Q: The target is a four helix bundle protein from Flavobacteriia: MNVYRSTEAIRDLLDIAEIYSDRCYYRGFPREGDEFLSIARRIYNRFEEVSKGNRQNETRAWSALHHTLSRCERRADHLRKLQIIDKEELLFIRECMEEVHKYIRRYFAKRDAPDWRRGA

The starting nanobody, numbered sequentially along its chain, is: QVQLQESGGGLVQAGGSLRLSCAASGGTSSIKTMGWFRQAPGKEREFVAASPKYVSYTYYADSVRGRFTISRDNAKNTVYLEMNSLKPEDTAVYYCAASRRIKGVSRRPSDVDFWGQGTQVTVSS

Predicted complex (target, then binder):
């Protein structure tokens, strides 16, 4: 699995979440800024958990990461609706999210493969 | 390895204008921010301006705000610095700077991953 791309995407998401949270405060939407930054930090923490290779409750850990990504996508769409971010900024958030989604999909594809060692 | 090449420096009279360019090559997909530092004789290298990729913000040192404009051409991996209303205290070697972090070229030289060789800007009275 290419974890470097997902790790880089999450690092970028954290950086822009700090920037966009500051913009939210300036524009009078501090709650929305706090929520977006909190969700970005939670994605980082859940990704760290699954990346360490802990196999106990593995399906639950990956499902929790996927759920948190969905919440992040909805919050990013809300920032766009409020015009706090522009179309290109939303696209970049989605690209970061897509790198993490690719990592999740590769995990489930290996789990569900008839012979995961041959189909790797 | 990322390589940065500056151009556009020179001698100009106070009140004049210059445009600096910095083209990046080699491994440029790892670059998240480009910007400029400067170093006057006998002084430490100081931040001038930065343009993070993927964010519509630009950042300026207080001493240049309103006079300098940074812009970026992502297709060419090039950053520009338009310097207007130049003053003798703007005289310095200007260094192109790049980082693998969106927030990496904003304050300290230690946050910079890649440096250019520098281009001299001299502003005469």
């Amino acid at each position: 699995m290419n974890v470097y791309r997902s790790t880089e995407a999450i690092r970028d998401l954290l950086d822009i979440a700090e920037i966009y949270s500051d913009r939210c405060y300036y524009r009078g939407f501090p709650r929305e800024g706090d929520e977006f930054l909190s969700i970005a930090r939670r994605i980082y923490n859940r990704f760290e958990e699954v990346s360490k290779g802990n196999r106990q409750n593995e399906t639950r850990a990956w499902s929790a990461l996927h759920h948190t990504l969905s919440r992040c996508e909805r919050r990013a769409d809300h920032l766009r609706k409020l015009q706090i971010i522009d179309k290109e900024e939303l696209l970049f958030i989605r690209e970061c999210m897509e790198e993490v989604h690719k990592y999740i999909r590769r995990y489930f594809a290996k789990r569900d493969a008839p012979d995961w060692r041959r189909g790797a | 390895q990322v390589q940065l090449q500056e151009s556009g420096g020179g001698l100009v009279q106070a009140g004049g204008s210059l445009r600096l360019s910095c083209a990046a090559s080699g491994g440029t997909s790892s670059i998240k921010t480009m910007g400029w530092f400067r170093q006057a004789p006998g002084k430490e290298r100081e931040f001038v301006a930065a343009s993070p990729k993927y964010v519509s913000y630009t950042y300026y040192a207080d001493s240049v705000r309103g006079r300098f404009t940074i812009s970026r051409d992502n297709a060419k991996n090039t950053v520009y610095l338009e310097m207007n209303s130049l003053k003798p205290e703007d005289t310095a070697v200007y260094y192109c700077a790049a980082s693998r972090r969106i927030k990496g070229v904003s304050r300290r030289p230690s946050d910079v991953d890649f440096w250019g060789q520098g281009t001299q800007v001299t502003v005469s009275s």

A: All the structures and changes in binding discussed here are computed predictions, with no measurement to confirm them.

Q: What does I102M do in the nanobody's CDR3?

A: It is predicted to be damaging. I102 nestles against the target's D12, D15, I16 and F92, whereas the methionine mutant cannot be placed reliably, so its contacts are unknown. The site may suit a compact, branched side chain better than a long, flexible one. The starting sequence remains the working design.

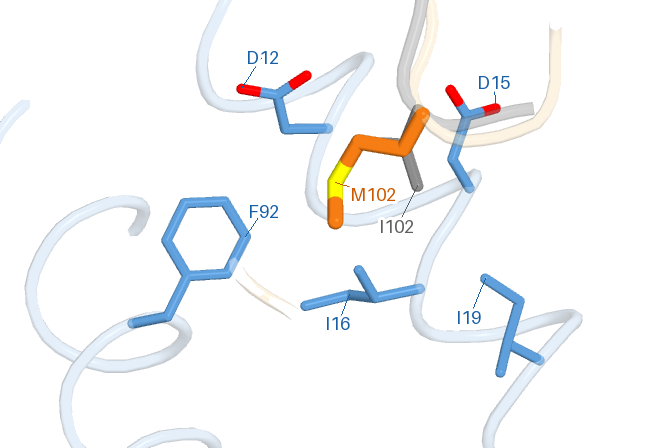
I102M is shown with the old side chain in gray, the new one in orange, and target residues D12, D15, I16, I19 and F92 in blue. These views use one predicted model apiece and draw its polar contacts as dashes; the description keeps to bonds found in a majority of the models.

Q: What about Y59F in CDR2?

A: This substitution is predicted to be tolerated. Y59 only grazes the target's I19, while phenylalanine, which lacks the hydroxyl, rests against it. The closer contact brings no clear benefit, so Y59 stays.

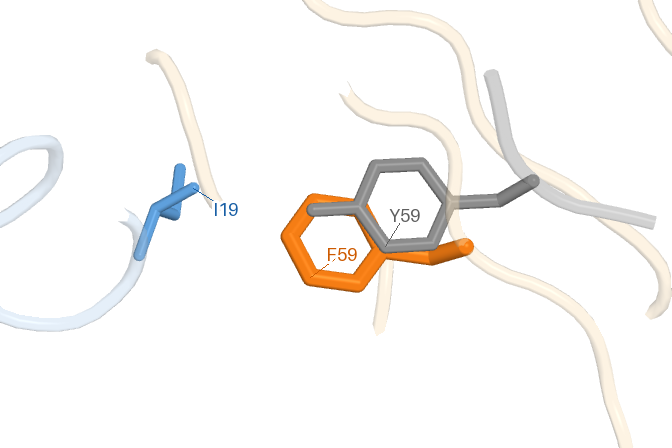
Y59F is shown beside the target's I19.

Q: And Y57L, in the same loop?

A: By the model, the mutant is about as likely to bind as the working design. Y57 brushes the target's R23, and leucine makes only glancing contact with I19, R23 and E89. Neither side chain seems to engage this surface firmly, and leucine is not adopted.

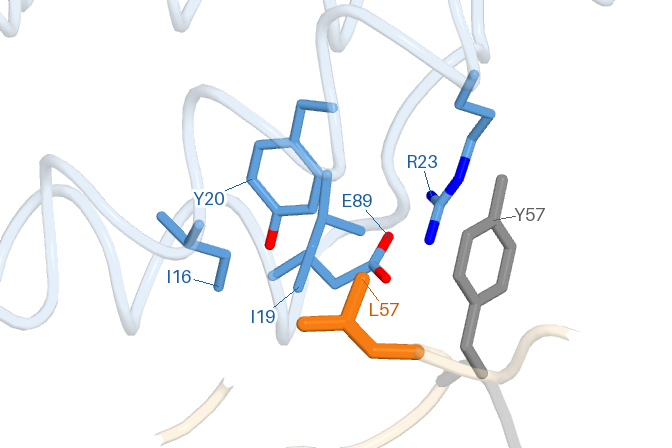
Y57L appears with target residues I16, I19, Y20, R23 and E89.

Q: How does the neighbouring S56N fare?

A: It is predicted to be advantageous. Serine makes side-chain and backbone hydrogen bonds with the target's E89. Asparagine keeps the backbone bond to E89, adds one to the target's R23, and hydrogen bonds to its D86. The longer amide probably helps by tying the loop to more of this polar patch. S56N enters the working design.

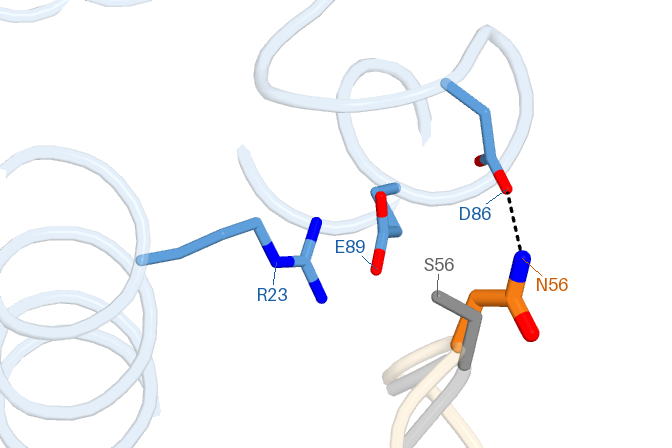
S56N is shown among the target's R23, D86 and E89.

Q: What happens with K103R in CDR3?

A: The exchange is predicted to be tolerated. Lysine lies along the target's D15 and I19 and forms a salt bridge with E18. Arginine does the same and also packs against E18, while the binder's V55 gains contact with the target's Y20. Either long, positive side chain appears to serve, and K103 is retained.

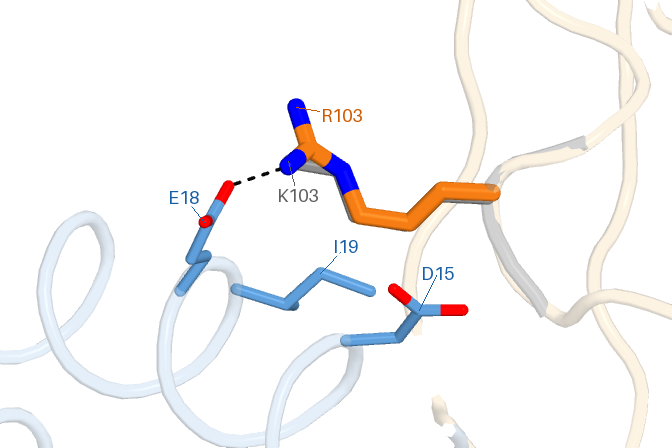
K103R is drawn with target residues D15, E18 and I19.

Q: Back in CDR2, what is the effect of Y57E?

A: This mutant is more likely to bind, by the model. Where tyrosine only skims the target's I19 and R23, glutamate packs against them and forms a salt bridge with R23. The binder's V55 also gains packing with the target's Y20, although N56 loses its backbone hydrogen bond to R23. Since leucine makes no difference here, charge pairing is the likely source of the gain. Y57E is carried forward with S56N.

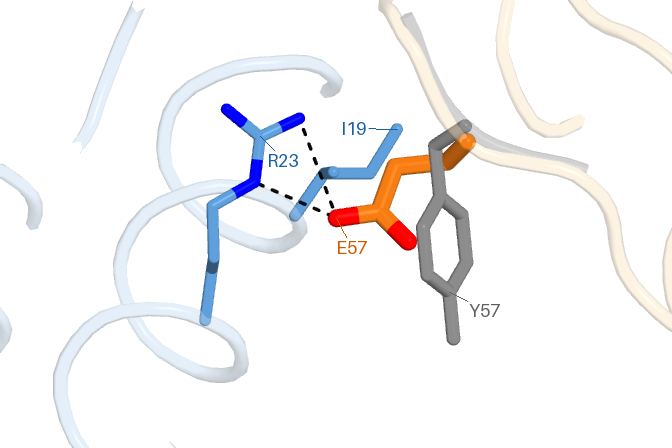
Y57E is shown next to the target's I19 and R23.

Q: What if K32N in CDR1 is combined with E57W?

A: The pair is predicted to be severely damaging. In the working design, K32 forms salt bridges with the target's E8 and D12, and E57 with its R23. The mutant has no dependable modelled position on the target. Removing complementary charges from separate loops is a plausible cause, but the blame cannot be divided from this mutant alone. Neither substitution is kept.

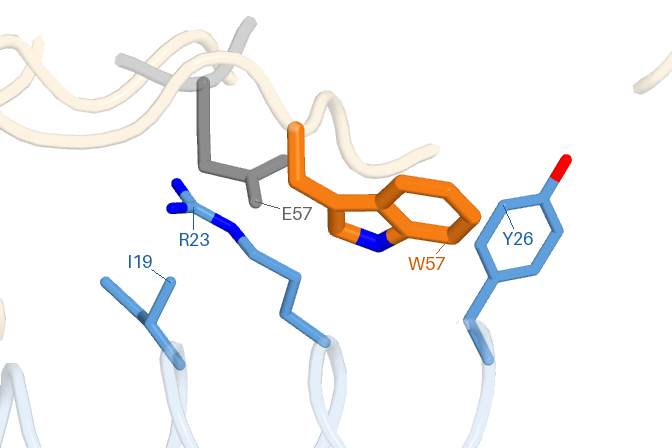
E57W, from this pair, is shown with target residues I19, R23 and Y26.

Q: How does Y59R compare with the working design?

A: It is predicted to be tolerated. Tyrosine's faint contact with the target's I19 disappears, arginine finds no lasting partner, and the binder's K103 loses a backbone hydrogen bond to the target's D15. Taken with Y59F, this suggests that position 59 contributes little. Tyrosine stays.

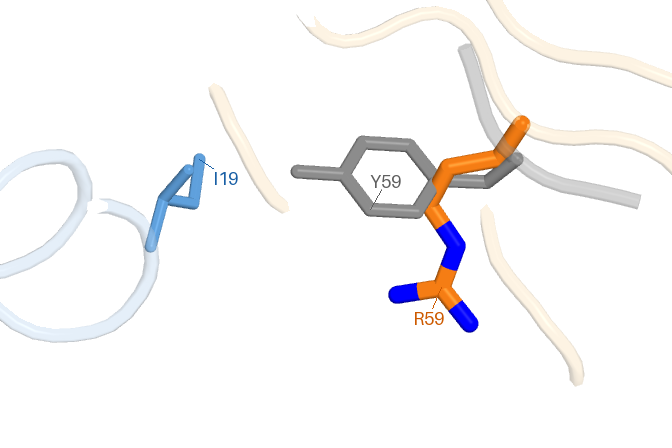
Y59R appears alongside the target's I19.

Q: What does I102P do to CDR3?

A: The mutant is far less likely to bind, by the model. Proline still touches the target's D12, D15 and I16, but lacks isoleucine's contact with F92 and its backbone hydrogen bond to D15. That fits proline's short reach and missing backbone NH. CDR2 changes too: Y54 and N56 gain hydrogen bonds, while V55 and E57 lose packing. The new bonds evidently do not compensate, and I102 remains.

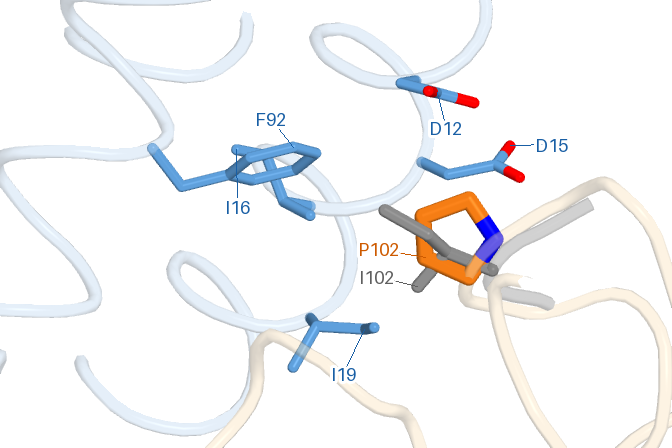
I102P is shown among target residues D12, D15, I16, I19 and F92.

Q: What comes of T33A in CDR1 together with N56Y in CDR2?

A: Together they are predicted to be advantageous. Neither threonine nor alanine at 33 makes sustained contact with the target. At 56, asparagine's backbone hydrogen bond to the target's E89 gives way to a tyrosine that lies against R23 and hydrogen bonds to R23 and R27. Elsewhere, the binder's K32 gains packing with the target's D12, and V55 loses contact with the target's I16.

Tyrosine suits an arginine patch, offering a flat ring for packing and a hydroxyl for hydrogen bonding. That could explain the gain, but neither substitution appears alone, and T33A might act indirectly. Both join E57 in the working design.

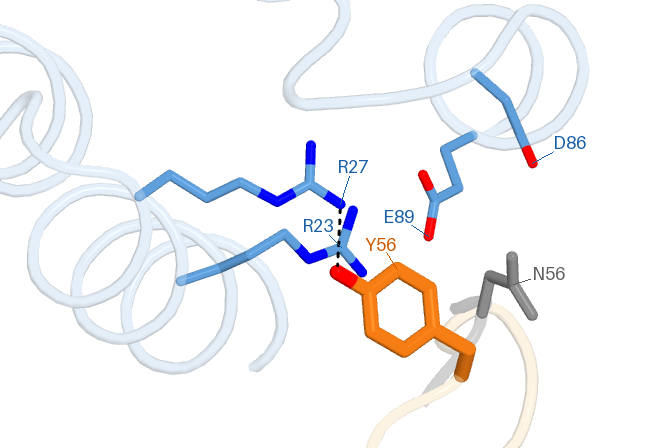
N56Y, from this pair, is drawn with the target's R23, R27, D86 and E89.

Q: And P52F in CDR2?

A: It is predicted to be strongly damaging. Proline hardly reaches the target's I19, whereas phenylalanine packs against it. The binder's Y54 gains a backbone hydrogen bond to the target's Y20, and K103 loses its own to the target's D15. These contacts do not explain so large a setback, though proline may be holding the loop in a useful shape. P52 is kept.

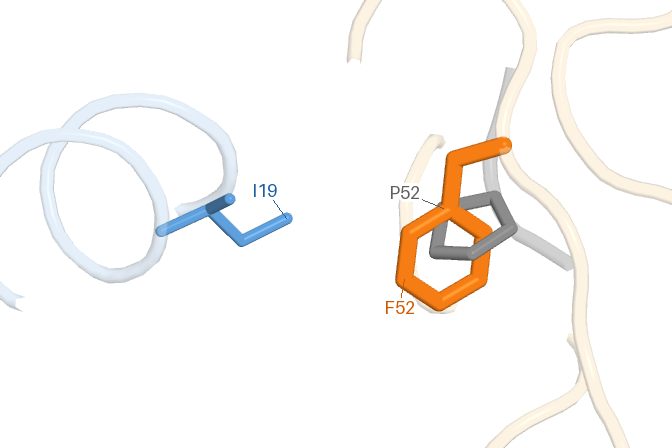
P52F is shown near the target's I19.

Q: What about K32L in CDR1?

A: By the model, this mutant is less likely to bind. Lysine pairs with the target's E8 and D12 and packs against D12, but leucine merely brushes D12. The binder's K103 also loses its backbone bond to the target's D15 and its packing with I19, while V55 regains the target's I16. A hydrocarbon side chain seems a poor replacement for a positive charge facing acidic residues, so K32 stays.

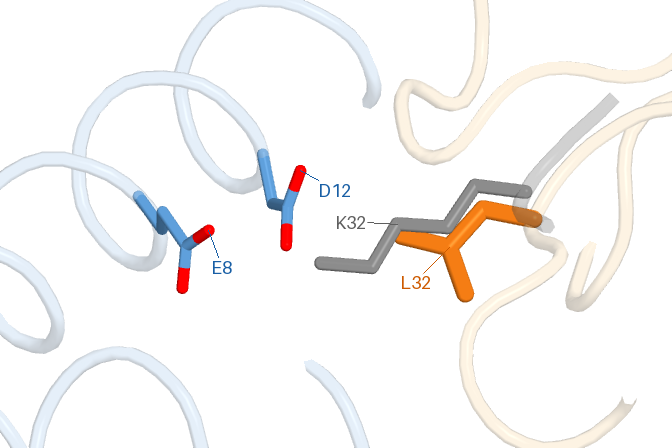
K32L appears with target residues E8 and D12.

Q: How do Y54R in CDR2 and I102P behave together?

A: The combination is predicted to be severely damaging. Y54 rests on the target's F92, whereas arginine only grazes D12. Proline at 102 keeps packing with the target's D12 and D15 but loses I16, F92 and the backbone bond to D15. The nanobody shifts, taking its Y56 off the target's R23 and its R101 off the target's R11. I102P is already very damaging on its own in the earlier design, so Y54R's share is unclear. Both are left out.

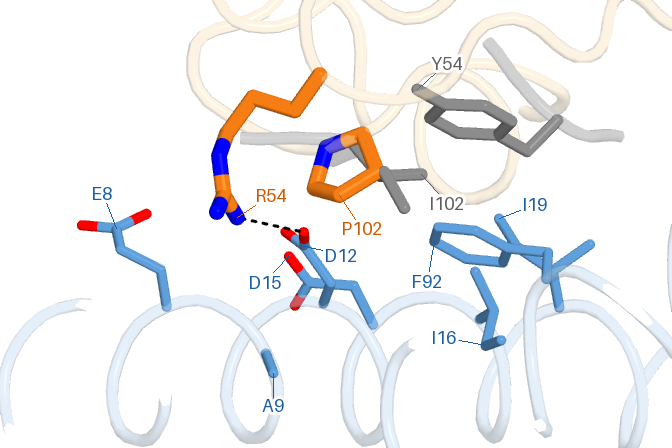
Y54R and I102P are shown with the target's E8, A9, D12, D15, I16, I19 and F92.

Q: What is the prediction for K32Q?

A: The mutant is much less likely to bind, by the model. Glutamine hydrogen bonds to the target's D12, but lysine's salt bridges with E8 and D12 are gone. A new salt bridge between the binder's R107 and the target's E18 does not make up for them. As with leucine, the lost charge is the probable cause, although the contacts do not explain why glutamine fares worse. The working design keeps lysine.

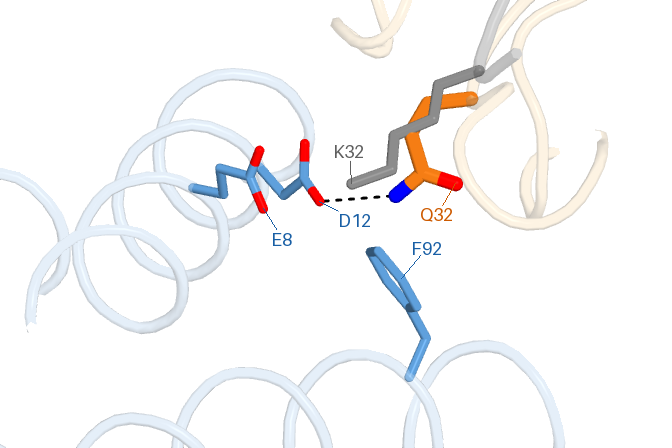
K32Q is drawn beside target residues E8, D12 and F92.

Q: What does Y54F change?

A: It is predicted to be tolerated. Phenylalanine sits against the target's F92 just as tyrosine does, which suggests that the ring makes the useful contact and the hydroxyl is dispensable. With no clear gain, Y54 stays.

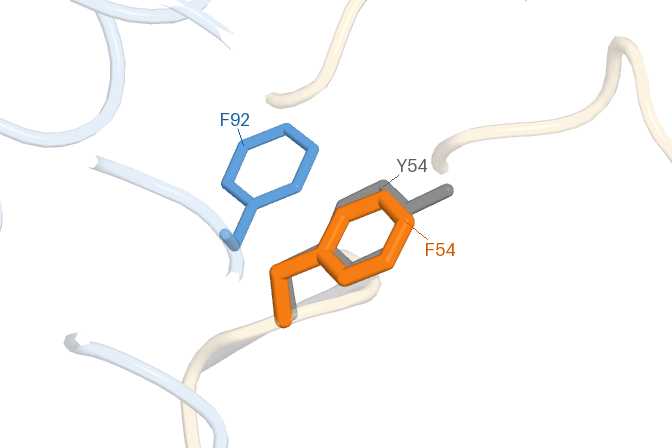
Y54F is shown with the target's F92.

Q: And Y54E?

A: This substitution is predicted to be damaging. Glutamate still contacts the target's F92, but a charged carboxylate is probably a poorer partner for it than an aromatic ring. The binder's K32 also loses packing with the target's D12, while R107 gains a salt bridge to the target's E18. Glutamate is not adopted.

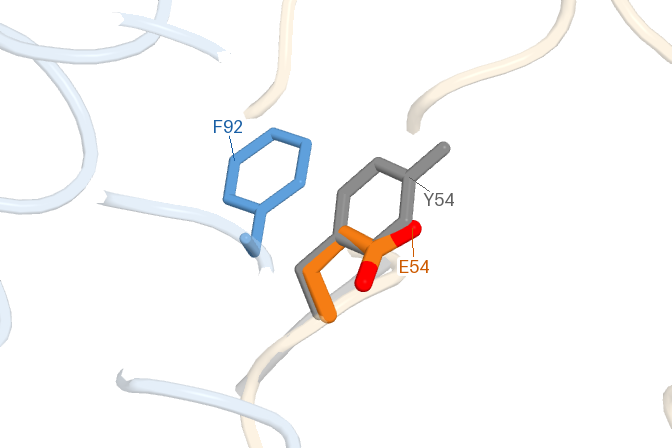
Y54E appears next to the target's F92.

Q: What happens with R101K and K103S together in CDR3?

A: The double mutant is less likely to bind, by the model. R101 forms a salt bridge with the target's D15 and packs against its R11 despite their like charges, whereas lysine only skims D15. Serine at 103 keeps just light contact with the target's D15 and I19, losing the E18 salt bridge and the backbone bond to D15. The binder's R107 picks up E18, but the loop's hold on this acidic stretch appears looser. The two effects cannot be separated, and neither substitution is kept.

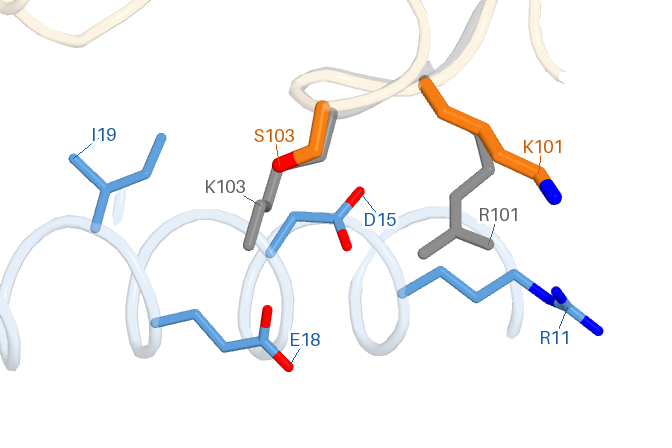
R101K and K103S are shown with target residues R11, D15, E18 and I19.

Q: Which design comes out best overall?

A: The working design with T33A, S56Y and Y57E is far more likely to bind than the start, by the model, and its interface is predicted with confidence. Its sequence is: QVQLQESGGGLVQAGGSLRLSCAASGGTSSIKAMGWFRQAPGKEREFVAASPKYVYETYYADSVRGRFTISRDNAKNTVYLEMNSLKPEDTAVYYCAASRRIKGVSRRPSDVDFWGQGTQVTVSS

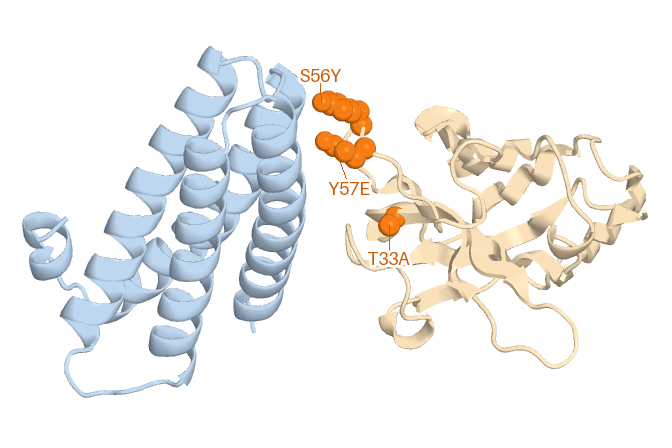
The whole final complex is shown with the target in pale blue, the binder in pale orange, and the side chains that differ from the start as orange spheres.

Q: What does this target want from a binder?

A: The predictions favor a hydrophobic centre flanked by complementary charges. In the centre, the binder's branched I102 meets the target's I16 and F92, an aromatic ring at 54 also meets F92, and V55 covers the target's I19 and Y20.

Along the target's acidic stretch, they favor long, positive side chains: K32 for E8 and D12, and lysine or arginine at 103 for E18. R101 pairs with the target's D15, though its separate importance is unknown. The target's R23 and R27 are best matched by glutamate at 57 and tyrosine at 56, the latter seen only alongside T33A.

The predictions argue against neutralising K32, replacing I102 with methionine or proline, putting an acid at 54, exchanging P52 for phenylalanine, or shortening 101 and 103 together. Position 59 accepts phenylalanine or arginine without benefit, and extra packing against the target's I19 is not by itself enough to improve predicted binding.